The target is a pectinesterase inhibitor domain-containing protein from Sesamum.

Target sequence: MNMAQNQARFTHNKIWALHEKIEDSTRNLNLIKQKQRYYKCHVKFSDVRRRLTEAKMGMLKGNSTSVRFYVSMAVNQAGSCEAEFGNPPRPPPAVAKDFGRLGDVCSIILAICDKV

Starting binder sequence: MTLEERIYREKSNSVEKVLDRYEKVREKGEQTPEARKRAIQRDFTAYMERSARRFGVSLKAVAKIALKAAIAEAEAIV

The predicted pose of the binder on its target:
Amino acid sequence: MNMAQNQARFTHNKIWALHEKIEDSTRNLNLIKQKQRYYKCHVKFSDVRRRLTEAKMGMLKGNSTSVRFYVSMAVNQAGSCEAEFGNPPRPPPAVAKDFGRLGDVCSIILAICDKV
Amino acid sequence: MTLEERIYREKSNSVEKVLDRYEKVREKGEQTPEARKRAIQRDFTAYMERSARRFGVSLKAVAKIALKAAIAEAEAIV
Repeated sequence: MNMAQNQARFTHNKIWALHEKIEDSTRNLNLIKQKQRYYKCHVKFSDVRRRLTEAKMGMLKGNSTSVRFYVSMAVNQAGSCEAEFGNPPRPPPAVAKDFGRLGDVCSIILAICDKV
Repeated sequence: MTLEERIYREKSNSVEKVLDRYEKVREKGEQTPEARKRAIQRDFTAYMERSARRFGVSLKAVAKIALKAAIAEAEAIV
């Protein structure tokens, strides 16, 4: 569980850093769109982190149904963020790896929950 | 080393193997996220089944240890 939370926190902070590298005054249409996508993803990842915290609370209470529910919600929001970076422009390689890793870690957690 | 600790270590290695495998699959971009999710779940379940056979315990017992390990592993990372 905390591996997923740490990945989400890392990704959340990296998204915001990328958002801040694009100047507010830019006139480049692609950069304006990319900054908006980072902002939307930043908001979505605040929700991802919240849902993973809720999932951890369910895990501590021994409620695997609650864990599955909140982990699934977190995956959906991370997927929504990743979808914001459809073609074109695509997310930078550094964050693409982070998005994918979070989803894959959560998929492992869901597999565990299904067999408990 | 206890049986639980051995299962814990095998689970950590299996997590790493699955993550590495599907990172390469993701780089190819030929699979939908939904298909990748199902494939990961299938593969990790197979690892848990193998562990259950190796250590002579039920699949449910392996899954309970794996869930417990996920909590403890995360605390160790901090």

Every structure and binding effect described here is a computed prediction, and none has been measured.

Is the Q41N variant a stronger binder?

Prediction: No, it is weaker. Gln41, in the binder's second helix, lies against target Ser107 and Ala111. Asparagine keeps Ala111, leaves Ser107 and hydrogen-bonds to target Asp114. The new bond apparently does not compensate for a shorter polar side chain that is less suited to a helix.

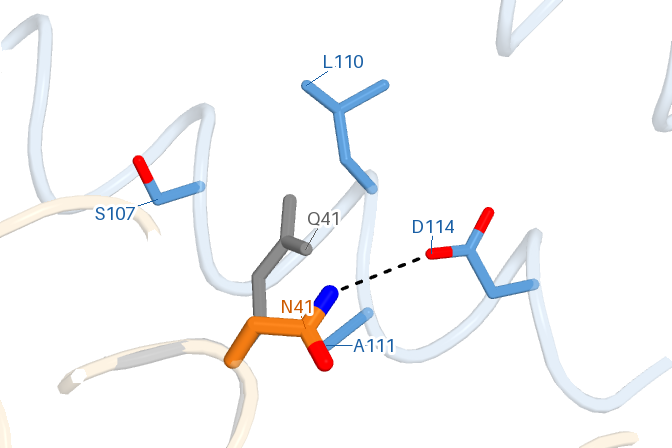
Q41N near target Ser107, Ala111 and Asp114, with the old side chain in gray, the new one in orange and target residues in blue. Each close-up shows one of several predicted models, with close polar atoms joined by dashes; the text counts only contacts that most of the models share.

Should I prioritize I40V when choosing which binders to make?

Prediction: There is no particular reason to, as binding is about unchanged. Ile40, in the second helix, touches target Asp104 and Ser107, and valine reaches both. The extra carbon of isoleucine seems dispensable, though the parent sequence retains it.

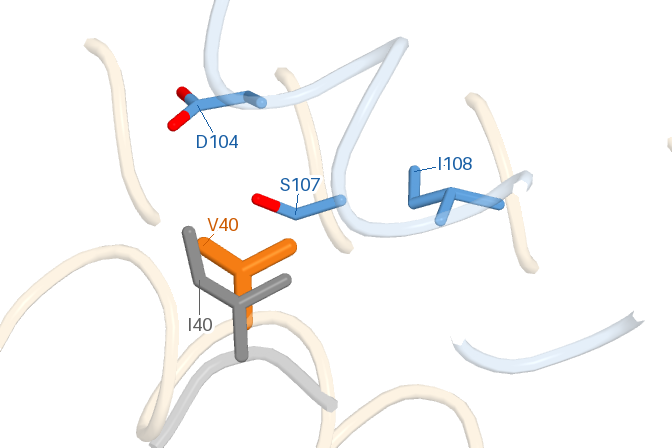
I40V beside target Asp104, Ser107 and Ile108.

Is A63I a neutral change as far as binding goes?

Prediction: No, it is strongly detrimental. Ala63, in the third helix, sits against target Lys115 and Val116. Isoleucine keeps only Lys115, and the binder shifts. Binder Met48 loses target Ile112 and Lys115, while binder Leu59 also loses Lys115. The branched side chain probably wedges apart surfaces that alanine lets meet.

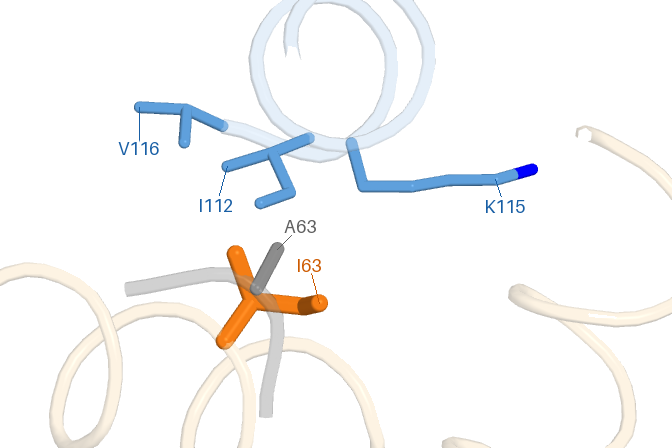
A63I with target Ile112, Lys115 and Val116.

Does L19E make a stronger binder?

Prediction: No, a much weaker one. Leu19, in the first helix, covers target Asp104, Val105 and Ile108. Glutamate gives up that packing for a salt bridge to target Arg101, placing its negative charge close to Asp104. The binder moves, and its Arg26 loses a salt bridge to Asp104. Lost hydrophobic contact and charge repulsion likely both contribute.

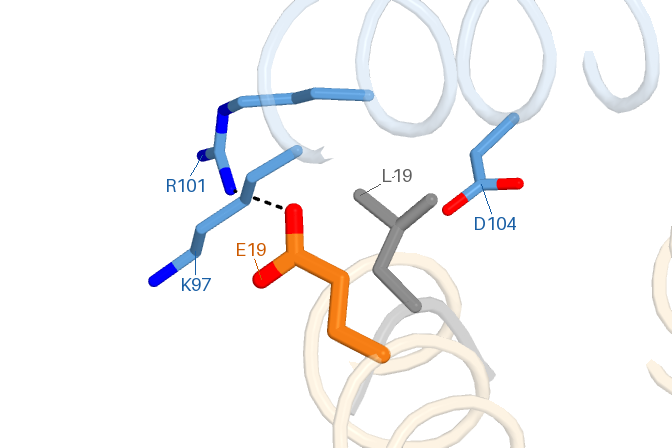
L19E near target Lys97, Arg101 and Asp104, with the old binder laid onto the new pose.

Should R26N be a priority?

Prediction: No, deprioritize it; binding falls. Arg26, in the first helix, rests against target Gly100 and forms a salt bridge with Asp104. Asparagine preserves the Gly100 contact but is short and uncharged. The missing charge pair is the likely cost.

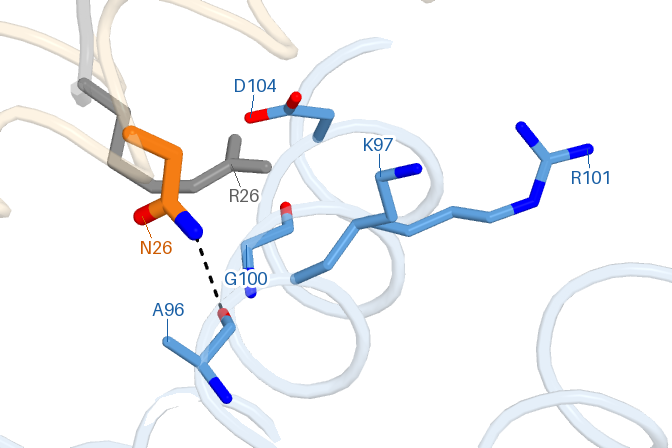
R26N alongside target Gly100 and Asp104.

Is L67V neutral for binding?

Prediction: No, it is beneficial. Leucine and valine at this third-helix position both contact target Met59 and Ile112. The gains appear elsewhere: binder Glu23 pairs with target Arg101, Gln41 hydrogen-bonds to the backbone of target Ser107, and Glu73 meets target Val105. A smaller hydrophobic side chain may let the helices settle more snugly. L67V joins the parent sequence.

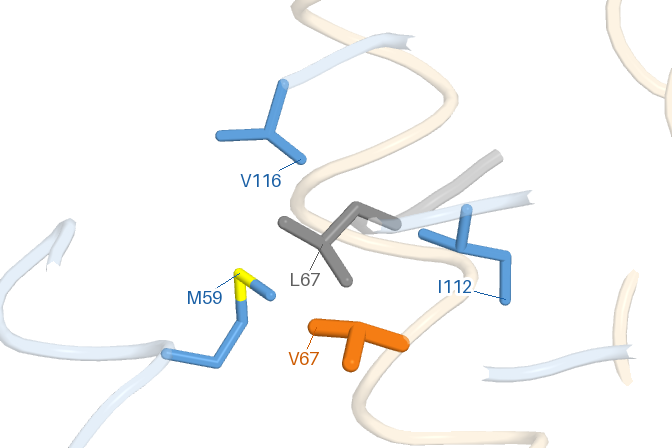
L67V with target Met59, Ile112 and Val116.

Is the S58T variant a stronger binder?

Prediction: No, it is far weaker. Position 58 lies in the loop before the third helix, where neither serine nor threonine makes lasting contact with the target. Yet the binder repositions, and its Glu16, Leu19 and Asp20 all lose target Arg101. Contacts at position 58 cannot explain this, though the added methyl might disturb the loop.

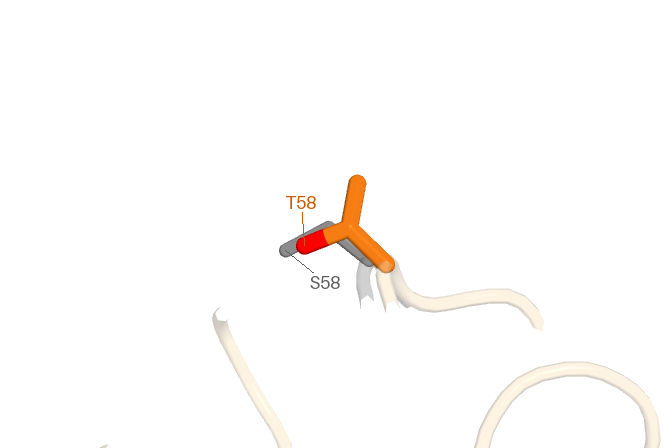
S58T with the old binder laid onto the new pose and no target residue close enough to be drawn.

Should I prioritize I40T?

Prediction: No, binding falls sharply. In the current parent sequence, Ile40 lies against target Asp104 and Ile108. With threonine, no reliable bound arrangement emerges, so its contacts are unknown. Threonine resembles the tolerated valine in shape but has a hydroxyl in place of a methyl, which suggests that this position needs to be nonpolar.

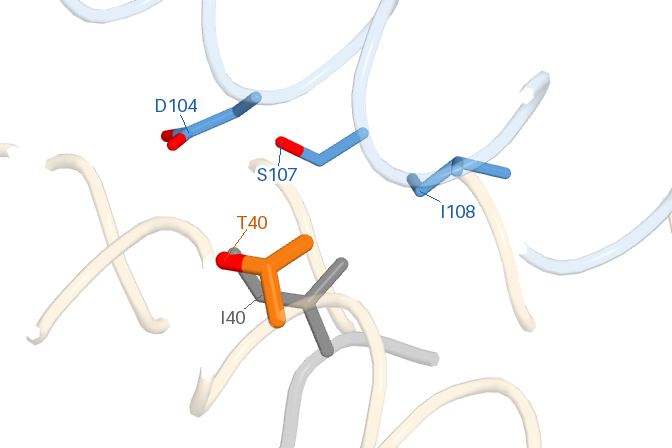
I40T beside target Asp104, Ser107 and Ile108.

Is K60E a neutral substitution?

Prediction: No, it is highly detrimental. Lys60, early in the third helix, leans on target Val116. Glutamate only grazes Val116 and Lys115, forming no salt bridge with the latter. The binder shifts, and its Leu19, Asp20 and Glu23 lose target Arg101. Lysine's longer carbon chain may suit Val116 better, and glutamate could be repelled by the carboxylate that ends the modelled target chain there.

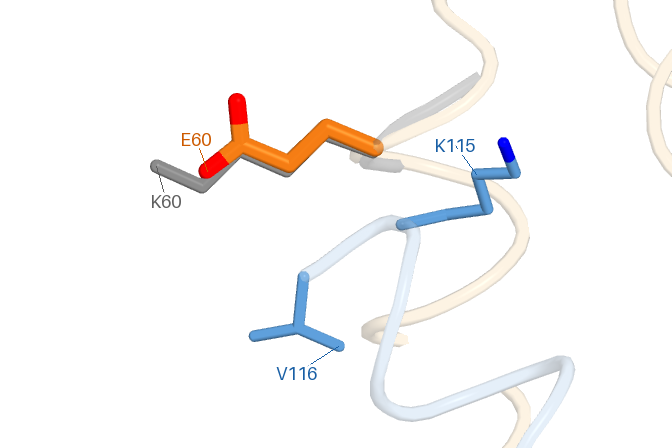
K60E near target Lys115 and Val116.

Does the E75V variant bind more strongly?

Prediction: Yes, it is stronger. Glu75, late in the third helix, forms a salt bridge with target Lys56. Valine gives that up and only brushes target Phe10 and Leu52. Such light contact does not readily explain the gain, although an uncharged side chain may be easier to accommodate near these hydrophobic residues. E75V is carried forward.

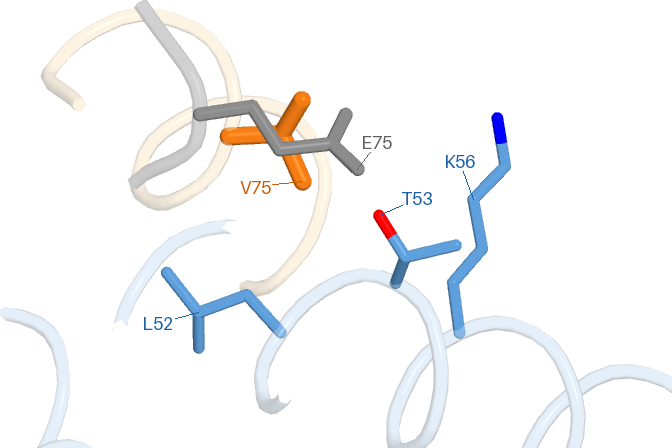
E75V with target Leu52, Thr53 and Lys56.

Should I put A63V high on the list of binders to make?

Prediction: No, binding drops steeply. Valine still touches target Lys115 and Val116, as Ala63 does, but its neighbours suffer. Binder Leu59 loses Lys115, Lys60 loses Val116, and Gln41 loses its hydrogen bond to the Ser107 backbone. Together with A63I, this suggests there is too little room for a side chain that branches next to the backbone.

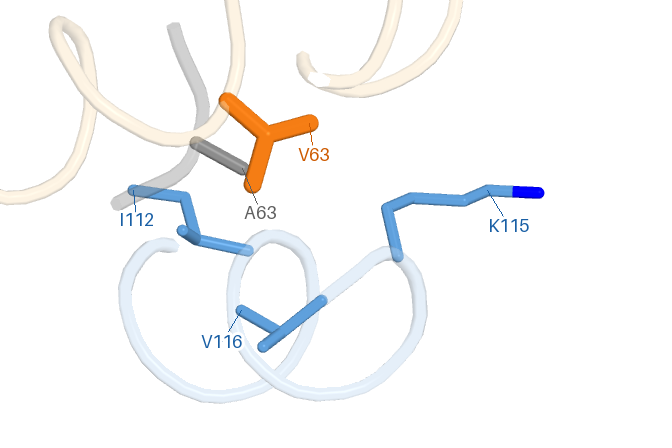
A63V with target Ile112, Lys115 and Val116.

Is F44K neutral as far as binding goes?

Prediction: No, it is severely detrimental. Phe44, in the second helix, lays its ring against target Ile108 and Ile112. The lysine variant yields no trustworthy model of the complex. It probably loses that broad nonpolar contact while pushing a charge into a hydrophobic patch.

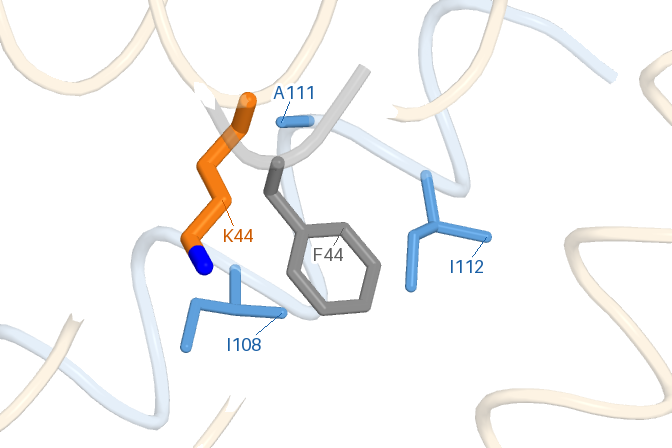
F44K facing target Ile108, Ala111 and Ile112.

Is the V78A variant a stronger binder?

Prediction: Yes, it binds more strongly. Val78, the binder's last residue, sits among target Phe45, Val48, Arg49, Leu52 and Leu102, and bonds backbone to backbone with target His12. Alanine sheds the side-chain packing but makes backbone hydrogen bonds with both Thr11 and His12. Binder Ile77 also takes over from Ala74 against target Val105. A small final residue may let the backbone align better. V78A enters the parent sequence.

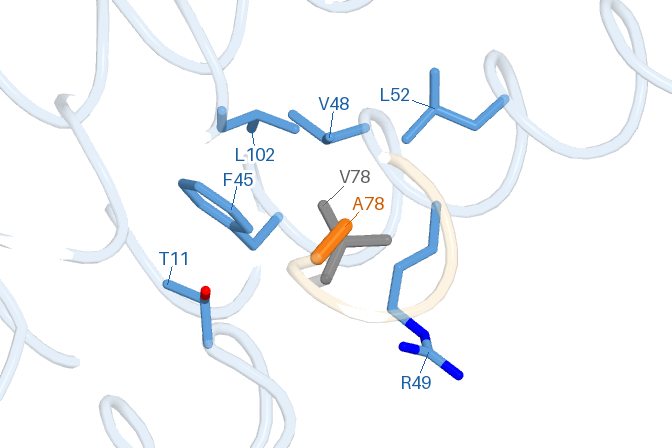
V78A among target Thr11, Phe45, Val48, Arg49, Leu52 and Leu102.

Should I give A78F priority?

Prediction: No, binding falls. Phenylalanine reaches target Thr11, Phe45, Leu52, Asp98, Arg101 and Leu102, and its backbone hydrogen-bonds to Arg49. However, alanine's backbone pairing with Thr11 and His12 disappears, and binder Ile77 loses both its bonds to Thr11 and its contact with Leu102. The ring seems to displace the binder's tip from a better arrangement.

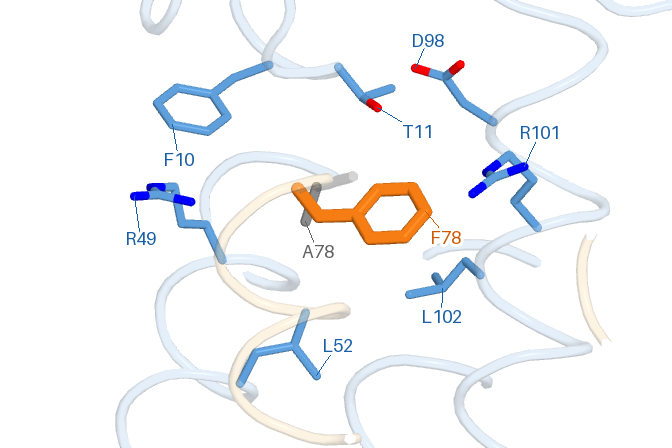
A78F among target Thr11, Arg49, Leu52, Asp98, Arg101 and Leu102.

Is Q41L a neutral change?

Prediction: Yes, about neutral. Leucine keeps target Ala111 but gives up glutamine's packing and hydrogen bond with Ser107, and binder Leu19, Leu59 and Ala63 also lose contacts. Since Q41N leaves Ser107 too, that loss alone is unlikely to explain asparagine's weaker result. Leucine may compensate by being nonpolar and comfortable in a helix. Gln41 stays.

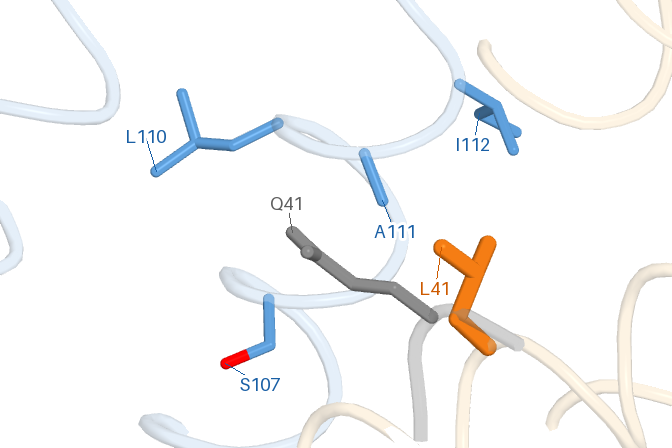
Q41L beside target Ser107, Leu110, Ala111 and Ile112.

Does A78L give a stronger binder?

Prediction: No, a far weaker one. Leucine contacts target Phe45, Val48, Arg49, Leu52 and Leu102, as valine did, and retains hydrogen bonds to Thr11 and His12. Binder Ala74 moves from target Leu52 to Val105. Crowding is plausible, since alanine also outperforms valine and phenylalanine, but the contacts do not explain why leucine costs more than the larger ring.

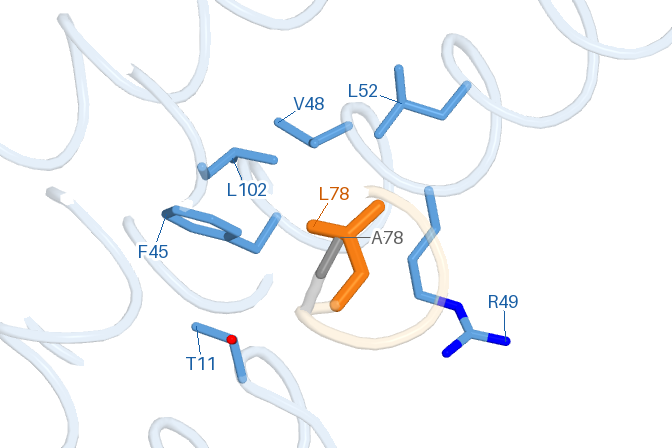
A78L among target Thr11, Phe45, Val48, Arg49, Leu52 and Leu102.

Should I prioritize K37L when choosing which binders to make?

Prediction: There is no particular reason to; binding is essentially the same. Lys37, in the second helix, only skims target Ser107 and Leu110. Leucine rests against Ser107, and binder Gln41 gains a hydrogen bond to that serine. These additions at the edge of the interface seem to count for little, and Lys37 is retained.

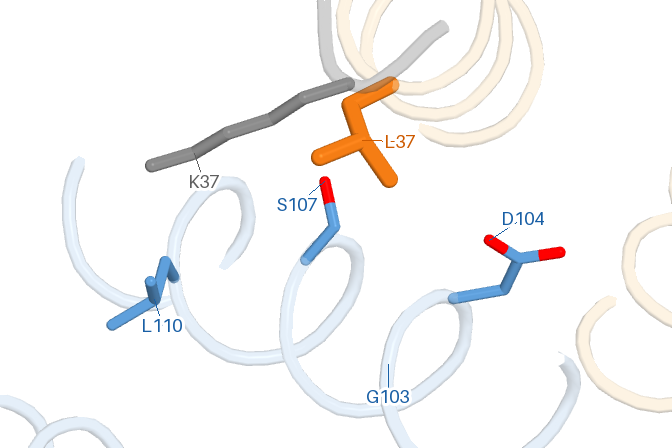
K37L near target Gly103, Asp104, Ser107 and Leu110.

The best design overall is L67V/E75V/V78A, which is predicted to bind far better than the starting sequence and has a confidently modelled interface.

Final binder sequence: MTLEERIYREKSNSVEKVLDRYEKVREKGEQTPEARKRAIQRDFTAYMERSARRFGVSLKAVAKIAVKAAIAEAVAIA

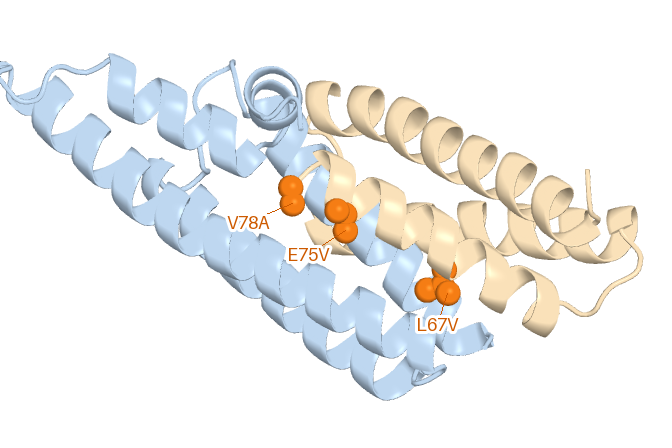
The whole final complex, with the target in pale blue, the binder in pale orange and the side chains that differ from the start as orange spheres.

The predictions favor a binder that covers target Val105, Ile108 and Ile112 with nonpolar side chains. Binder Leu19 and Phe44 appear central, and position 40 accepts isoleucine or valine. Avoid charge at 19 and 44, and a hydroxyl at 40.

Beside this patch, the models favor complementary charges. Binder Arg26 and Arg36 pair with target Asp104, Asp20, Glu23 and Glu73 pair with target Arg101, and Glu23 also reaches Lys97. Of these binder residues, only Arg26 is tested directly. A salt bridge is no guarantee of benefit, since L19E gains one and is predicted to bind much worse, while E75V loses one and improves.

Along the third helix, the predictions favor compact side chains: Ala63 against target Lys115 and Val116, Val67 against Met59 and Ile112, and valine over glutamate at 75. At the tip, they favor Ala78, whose backbone pairs with target Thr11 and His12, over larger residues that fill the nearby pocket. Keep Ser58 and Lys60, and avoid valine or isoleucine at 63. Positions 37 and 41 both tolerate leucine in the models, though asparagine at 41 is disfavored.